# A minibinder on the helices of an ArsR family regulator

The surface this binder covers is largely helical, a run of aliphatic and aromatic side chains bordered by charged ones. It belongs to the target, a bacterial ArsR family transcriptional regulator, against which the 75-residue minibinder lays two helices. All structures and outcomes here come from computation, not from laboratory measurement.

Target sequence: MLAHRVVEALGDPTRRAVWERLVRGPASVGELAAGLPVSRPAVSQHLRVLAAARLVAATPQGARRVYRATPDGVDALRAWLDDLQRFWDDALAAYARDPALQPDRPAEEPRDDP

Starting binder: SDSSSSIIEFLSEMIKKLKILLEFFEEIIRRYENEEDDDDDDDDDDDVVLTFKKIGSALRKLLKRLERFYSFASS

Predicted structure:
Amino acid sequence: MLAHRVVEALGDPTRRAVWERLVRGPASVGELAAGLPVSRPAVSQHLRVLAAARLVAATPQGARRVYRATPDGVDALRAWLDDLQRFWDDALAAYARDPALQPDRPAEEPRDDP
Amino acid sequence: SDSSSSIIEFLSEMIKKLKILLEFFEEIIRRYENEEDDDDDDDDDDDVVLTFKKIGSALRKLLKRLERFYSFASS
């Protein structure tokens, strides 16, 4: 599932740094490697993982390849998070309505609905 | 303890990963908003910030629900 690939791709701090730089603007592998403590081959491998998650894409620009952030992975993550939020809202509302399942917690107020 | 432990471990791992993502998206949003002093009138920044704010909001709401459920399941 694409959203799971996005979560895994952004779990690595180096891949987060690469992606964040591309969110700010397009860059080549050389430009990315200049700002990061990793080799150019390692940057290329991070870019392949990000591309598989549809977080980045490359386009040719003359003799070099320029990478840029793309919206598909982020859109998939957002949609998945919205679906999970609805699921967990319904679960928490059911627990809040069932006194047999509630712990003794006077400090928190019950939820009304999603 | 077997089924409860499995669910608790799953929730704990999911919460950890989503917290990393939330902190990351919130930091990007802050950096974009602090760079408003650039004179460029690129419309891309508004679309990007809005998209990331939607992701951050969804992450915050989901994490709030997951952490309550984790606390309930762990008690």

Each trial makes replacements in the parent, meaning the best binder design so far, and is judged against it.

## Around the target's Arg24 and Arg78

Is the interaction likely to be reinforced by changing Tyr32 to Gly and Glu35 to Arg?

Prediction: No, likely undermined. In the parent, Tyr32 of helix 1 rests on the target's Val23 and Arg24 and hydrogen-bonds to the Val23 backbone, while the binder's loop residue Glu35 forms a salt bridge with that arginine. The variant cannot be placed reliably. Either the lost ring or the reversed charge could be responsible.

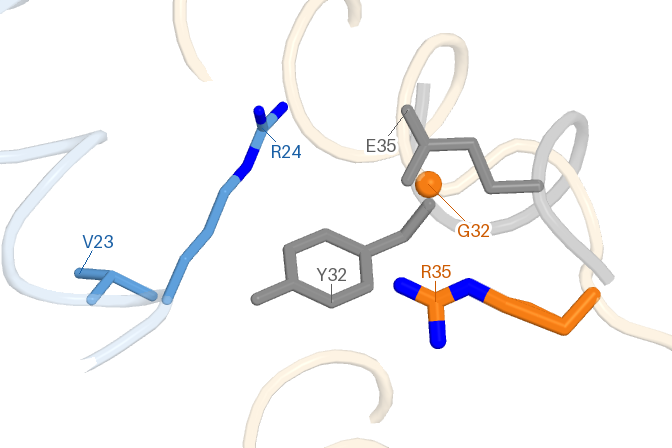
Tyr32 to Gly and Glu35 to Arg near the target's Val23 and Arg24, with old side chains gray, new ones orange and target residues blue. Throughout, dashed lines are the polar contacts of just the one model drawn; a bond that most other predictions lack is treated as absent in the text.

Could you say whether Lys54 to Asp is a favourable change for binding?

Prediction: Yes, it is computed to be highly favourable. On helix 2, Lys54 lies against the target's Arg78, positive beside positive. Aspartate keeps the contact and adds a salt bridge, which probably explains the gain. Asp54 is carried forward.

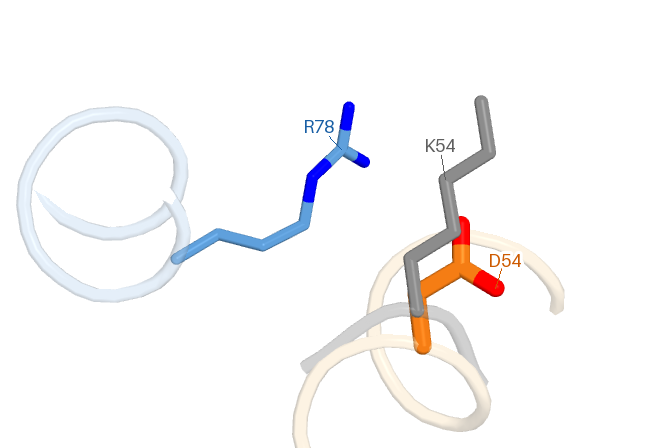
Lys54 to Asp beside the target's Arg78.

## Along both binder helices

Is the Lys61 to Leu variant expected to bind more strongly or more weakly than the parent?

Prediction: Much more weakly. Both side chains reach from helix 2 to the target's Gln85, which even gains a hydrogen bond to the backbone of binder Ala58. The contacts do not explain the decline. Lys61 stays.

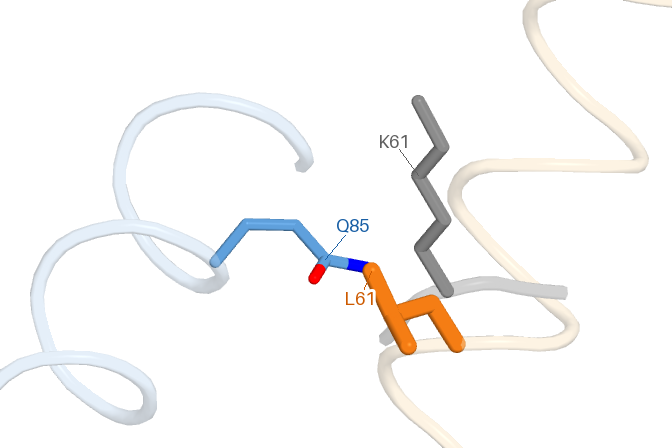
Lys61 to Leu beside the target's Gln85.

If we change Leu11 to Arg and Ile55 to Val, should we expect improvement?

Prediction: No, expect a decline. Leu11 on helix 1 touches the target's Trp88, whereas arginine finds no lasting partner. On helix 2, the shorter valine keeps the target's Arg78 but loses Val74. Both replacements remove hydrophobic contact, so either may contribute, and neither is kept.

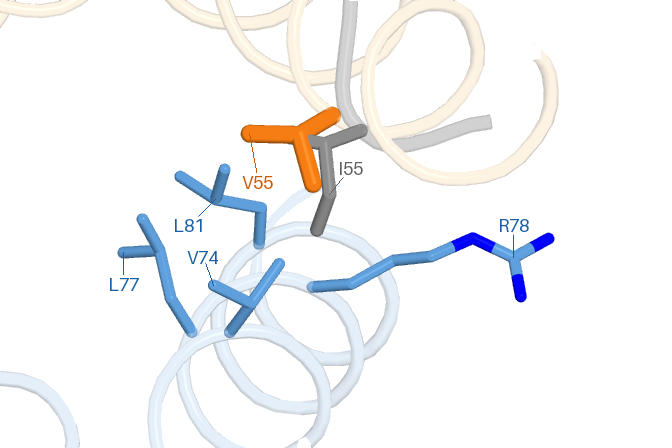
Ile55 to Val among the target's Val74, Leu77, Arg78 and Leu81.

Is the Tyr32 to His variant worth synthesizing for tighter binding?

Prediction: No, it probably binds worse. Tyr32 leans on the target's Val23, but histidine makes no consistent contact. Its smaller, more polar ring seems less suited to covering a valine.

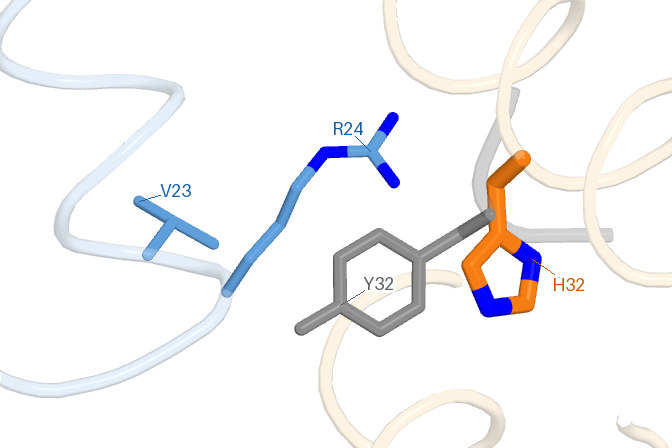
Tyr32 to His near the target's Val23 and Arg24.

Is Leu21 to Phe likely to reinforce the interaction?

Prediction: No, it is likely to undermine it severely. Leu21 of helix 1 fits against the target's Val7 and Leu10, and with phenylalanine no dependable binding arrangement emerges. Both are hydrophobic, so the ring's bulk or shape may be the difficulty.

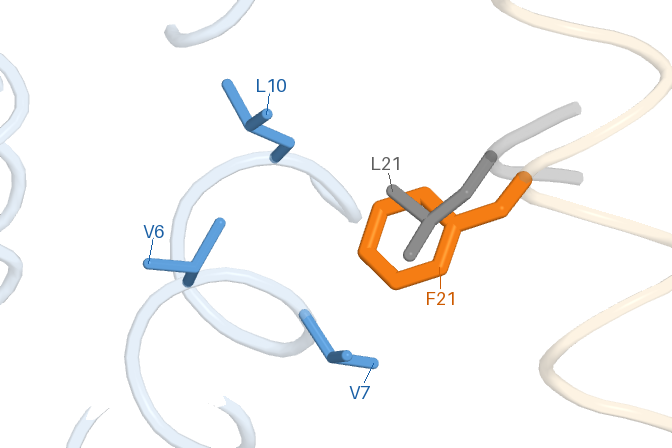
Leu21 to Phe near the target's Val6, Val7 and Leu10.

Would Phe52 to Tyr be a favourable change?

Prediction: No, it is modelled as very unfavourable. Phe52 on helix 2 meets the target's Trp19 and Val23, while the variant's position on the target is uncertain. The added hydroxyl may crowd this site or be buried without a hydrogen-bond partner.

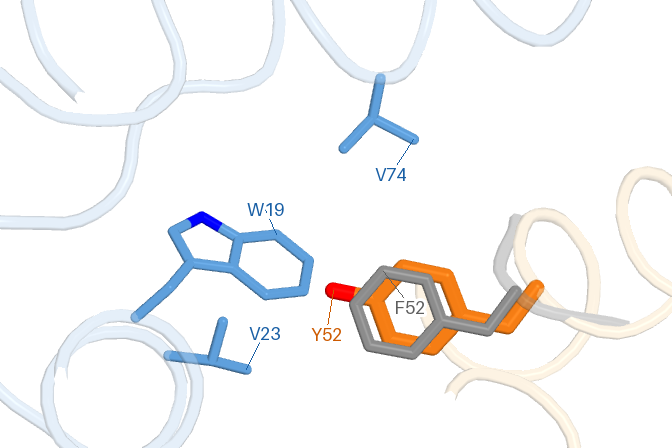
Phe52 to Tyr near the target's Trp19, Val23 and Val74.

Should Arg65 to Tyr give a stronger or weaker binder than the parent?

Prediction: A far weaker one is expected. From helix 2, Arg65 lies along the target's Gln85, Trp88 and Leu92 and pairs with its Asp89. The tyrosine variant has no convincing docked structure, plausibly because a neutral ring cannot replace that salt bridge.

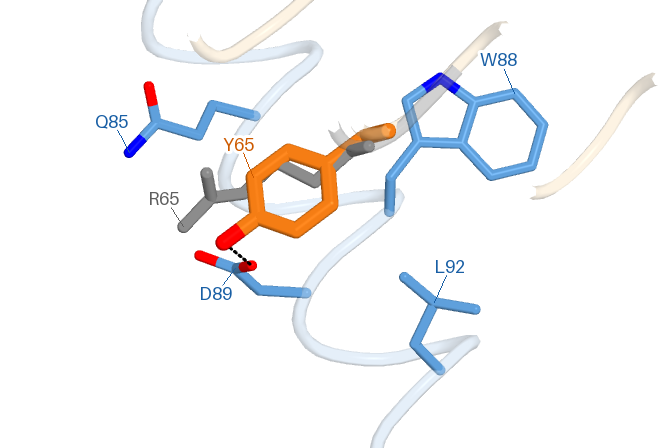
Arg65 to Tyr among the target's Gln85, Trp88, Asp89 and Leu92.

## Helix 1 and the target's N-terminal region

Should we expect the binder to improve with Phe24 to Leu?

Prediction: No, expect a steep decline. Phe24 spans the target's Leu10, Arg16, Trp19 and Glu20. With leucine, the complex is no longer modelled with confidence, which suggests that a smaller branched chain cannot cover what the flat ring does.

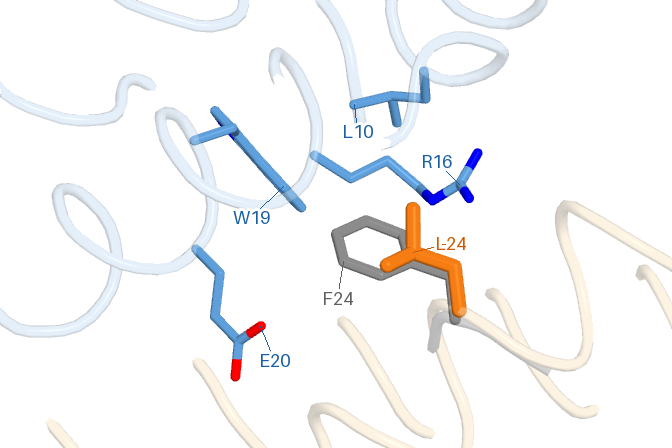
Phe24 to Leu, laid onto the parent's pose, with the target's Leu10, Arg16, Trp19 and Glu20.

If the goal is tighter binding, is Tyr32 to Val worth making?

Prediction: No, it probably binds much worse. The parent's tyrosine reaches the target's Val23, whereas the variant has no trustworthy placement. Valine is nonpolar, but it may be too short, and its branching near the backbone tends to suit helices poorly.

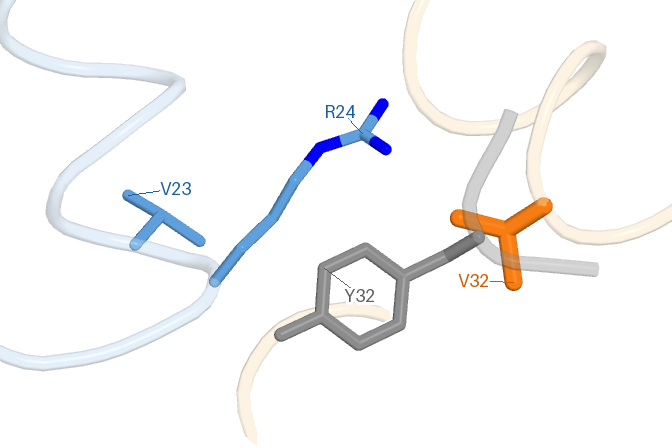
Tyr32 to Val near the target's Val23 and Arg24.

Is the interaction likely to be reinforced by Leu21 to Arg?

Prediction: No, likely greatly undermined. The replacement puts a charge where leucine meets the target's nonpolar Val7 and Leu10, and the binding mode becomes uncertain. Together with the phenylalanine result, this suggests a need for both hydrophobicity and moderate size.

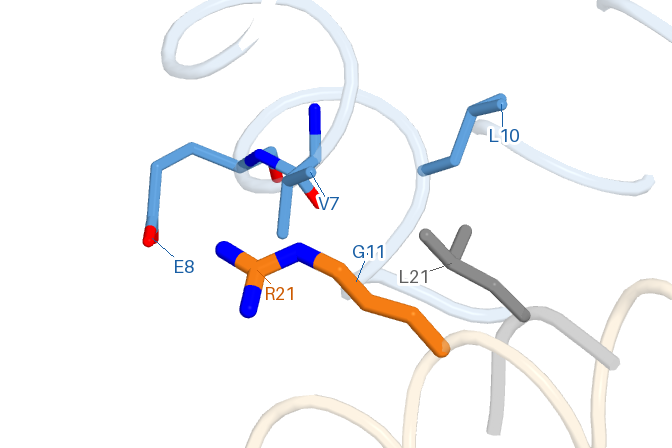
Leu21 to Arg, laid onto the parent's pose, with the target's Val7, Glu8, Leu10 and Gly11.

Could you say whether Phe25 to His, together with Glu35 to Ile, favours binding?

Prediction: The pair is computed to be strongly unfavourable. Phe25 sits among the target's Leu10, Trp19 and Leu77, and binder Glu35 pairs with the target's Arg24. The variant cannot be docked reliably. A polar ring in a hydrophobic patch and a lost negative charge are both plausible causes, which this trial cannot separate.

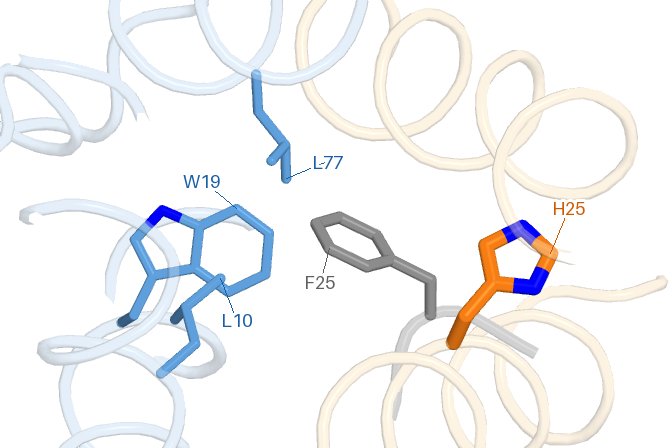
Phe25 to His among the target's Leu10, Trp19 and Leu77.

Is the Phe25 to Met variant predicted to be a stronger or weaker binder than the parent?

Prediction: Much weaker. Methionine still offers a hydrophobic side chain to the target's Leu10, Trp19 and Leu77, yet no well-defined complex results. The size and shape of the phenyl ring appear to matter too.

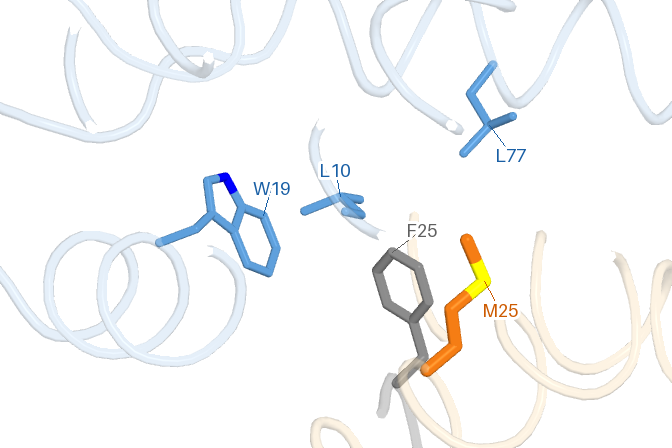
Phe25 to Met among the target's Leu10, Trp19 and Leu77.

If we introduce Tyr32 to Gly alone, should we expect improvement?

Prediction: No, expect a large decline. Glycine gives up the contact with the target's Val23 and may also loosen the helix. Histidine, valine and glycine all fall short here, consistent with a need for tyrosine's reach. The parent still carries only Lys54 to Asp.

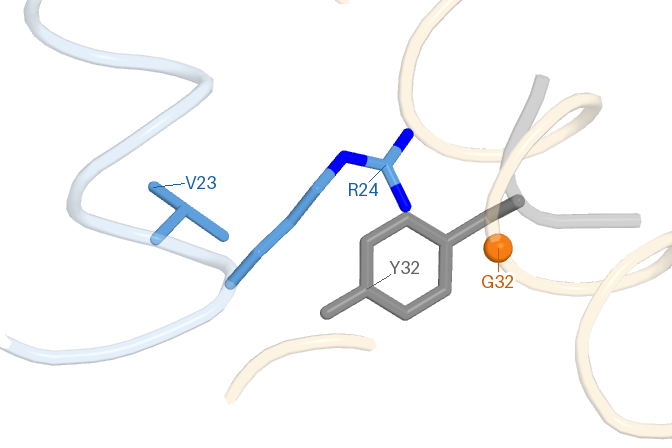
Tyr32 to Gly near the target's Val23 and Arg24.

## Around the target's Trp19 and from Val74 to Tyr95

Is a variant with Ile28 to Met and Phe69 to Tyr worth synthesizing for tighter binding?

Prediction: Yes, likely worth it. Met28 on helix 1 keeps isoleucine's contacts with the target's Trp19 and Glu20. On helix 2, Tyr69 retains the target's Trp88 and Leu92, adds Ala91 and Tyr95, and hydrogen-bonds to the Leu92 backbone. Meanwhile, binder Phe24 and Tyr32 lose touch with the target's Glu20 and Val23, respectively. The tyrosine's wider contact may help, but neither replacement is tested alone. Both are carried forward.

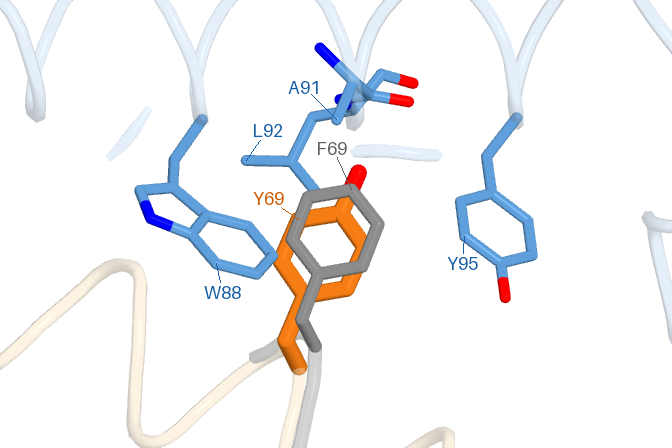
Phe69 to Tyr among the target's Trp88, Ala91, Leu92 and Tyr95.

Is Thr51 to Lys likely to reinforce the interaction?

Prediction: Yes, likely reinforced. Thr51 on helix 2 only grazes the target's Val74. Lysine lies against that valine and forms a salt bridge with the neighbouring Asp75, so its length and charge probably both help. Binder Phe24 and Tyr32 recover their lost contacts, while binder Phe25 and Ile55 part from the target's Leu10 and Leu77, respectively. Lys51 joins the parent.

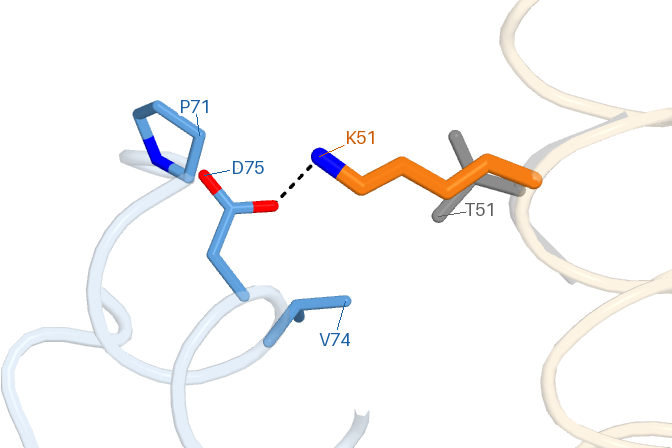
Thr51 to Lys near the target's Pro71, Val74 and Asp75.

Would Arg65 to His be favourable for binding?

Prediction: No, it is expected to be very unfavourable. In this parent, Arg65 contacts the target's Gln85 and Leu92 and forms a salt bridge with its Asp89. Histidine merely brushes these residues, presumably because it is shorter and mostly uncharged. Helix 1 also gains and loses contacts, so the effect may not be purely local.

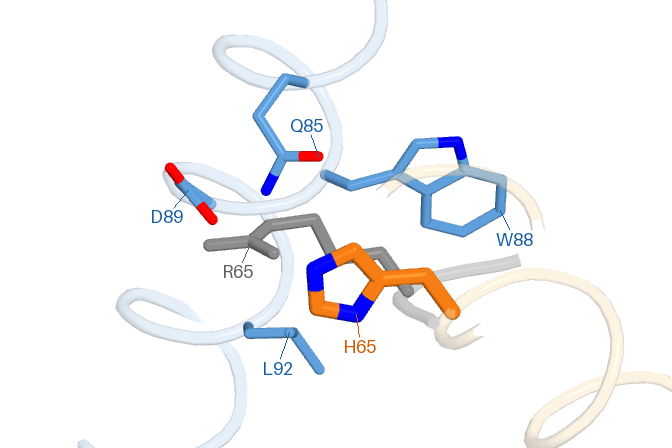
Arg65 to His among the target's Gln85, Trp88, Asp89 and Leu92.

With Lys51 to Glu and Arg65 to Asp, should binding be stronger or weaker than in the parent?

Prediction: Far weaker binding is expected. Glu51 still touches the target's Val74 but brings a negative charge beside its Asp75. Binder Asp65 hydrogen-bonds to the target's Gln85 and touches its Leu92, yet sits close to its Asp89. Binder Asp54 and Arg68 also lose packing against the target's Arg78 and Leu92, respectively. Exchanging salt bridges for repulsion is the likely cause, though each replacement's share is unknown. Neither is kept.

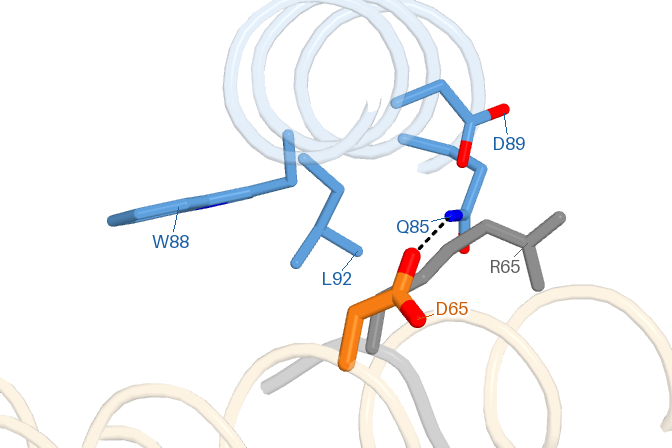
Arg65 to Asp among the target's Gln85, Trp88, Asp89 and Leu92.

## The whole interface

The best design combines Ile28 to Met, Thr51 to Lys, Lys54 to Asp and Phe69 to Tyr. It is predicted to bind far better than the starting design, and its interface is modelled with confidence.

Final binder: SDSSSSIIEFLSEMIKKLKILLEFFEEMIRRYENEEDDDDDDDDDDDVVLKFKDIGSALRKLLKRLERYYSFASS

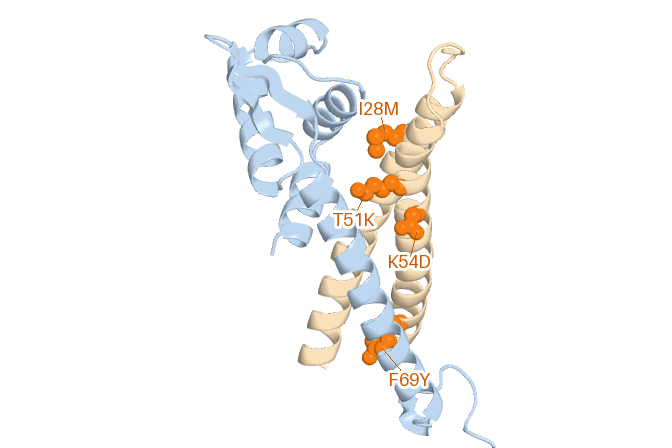
The whole final complex, with the target pale blue, the binder pale orange and side chains that differ from the start as orange spheres.

The predictions favour a closely fitted hydrophobic centre: a moderate aliphatic side chain, Leu21, against the target's Val7 and Leu10, phenylalanines at binder positions 24, 25 and 52 around the target's Trp19, and the binder's long aromatic Tyr32 on the target's Val23. Binder Met28 and Tyr69 are favoured as a pair, as is keeping Leu11 and Ile55. Binder position 61 prefers lysine to leucine, for reasons that remain unclear.

Along helix 2, the predictions favour complementary charges, with binder Lys51, Asp54 and Arg65 facing the target's Asp75, Arg78 and Asp89, respectively. They argue against like charges at those sites, neutral rings at binder position 65, smaller or non-aromatic side chains at 24, 25 and 32, extra bulk or charge at 21, and a hydroxyl on the ring at 52.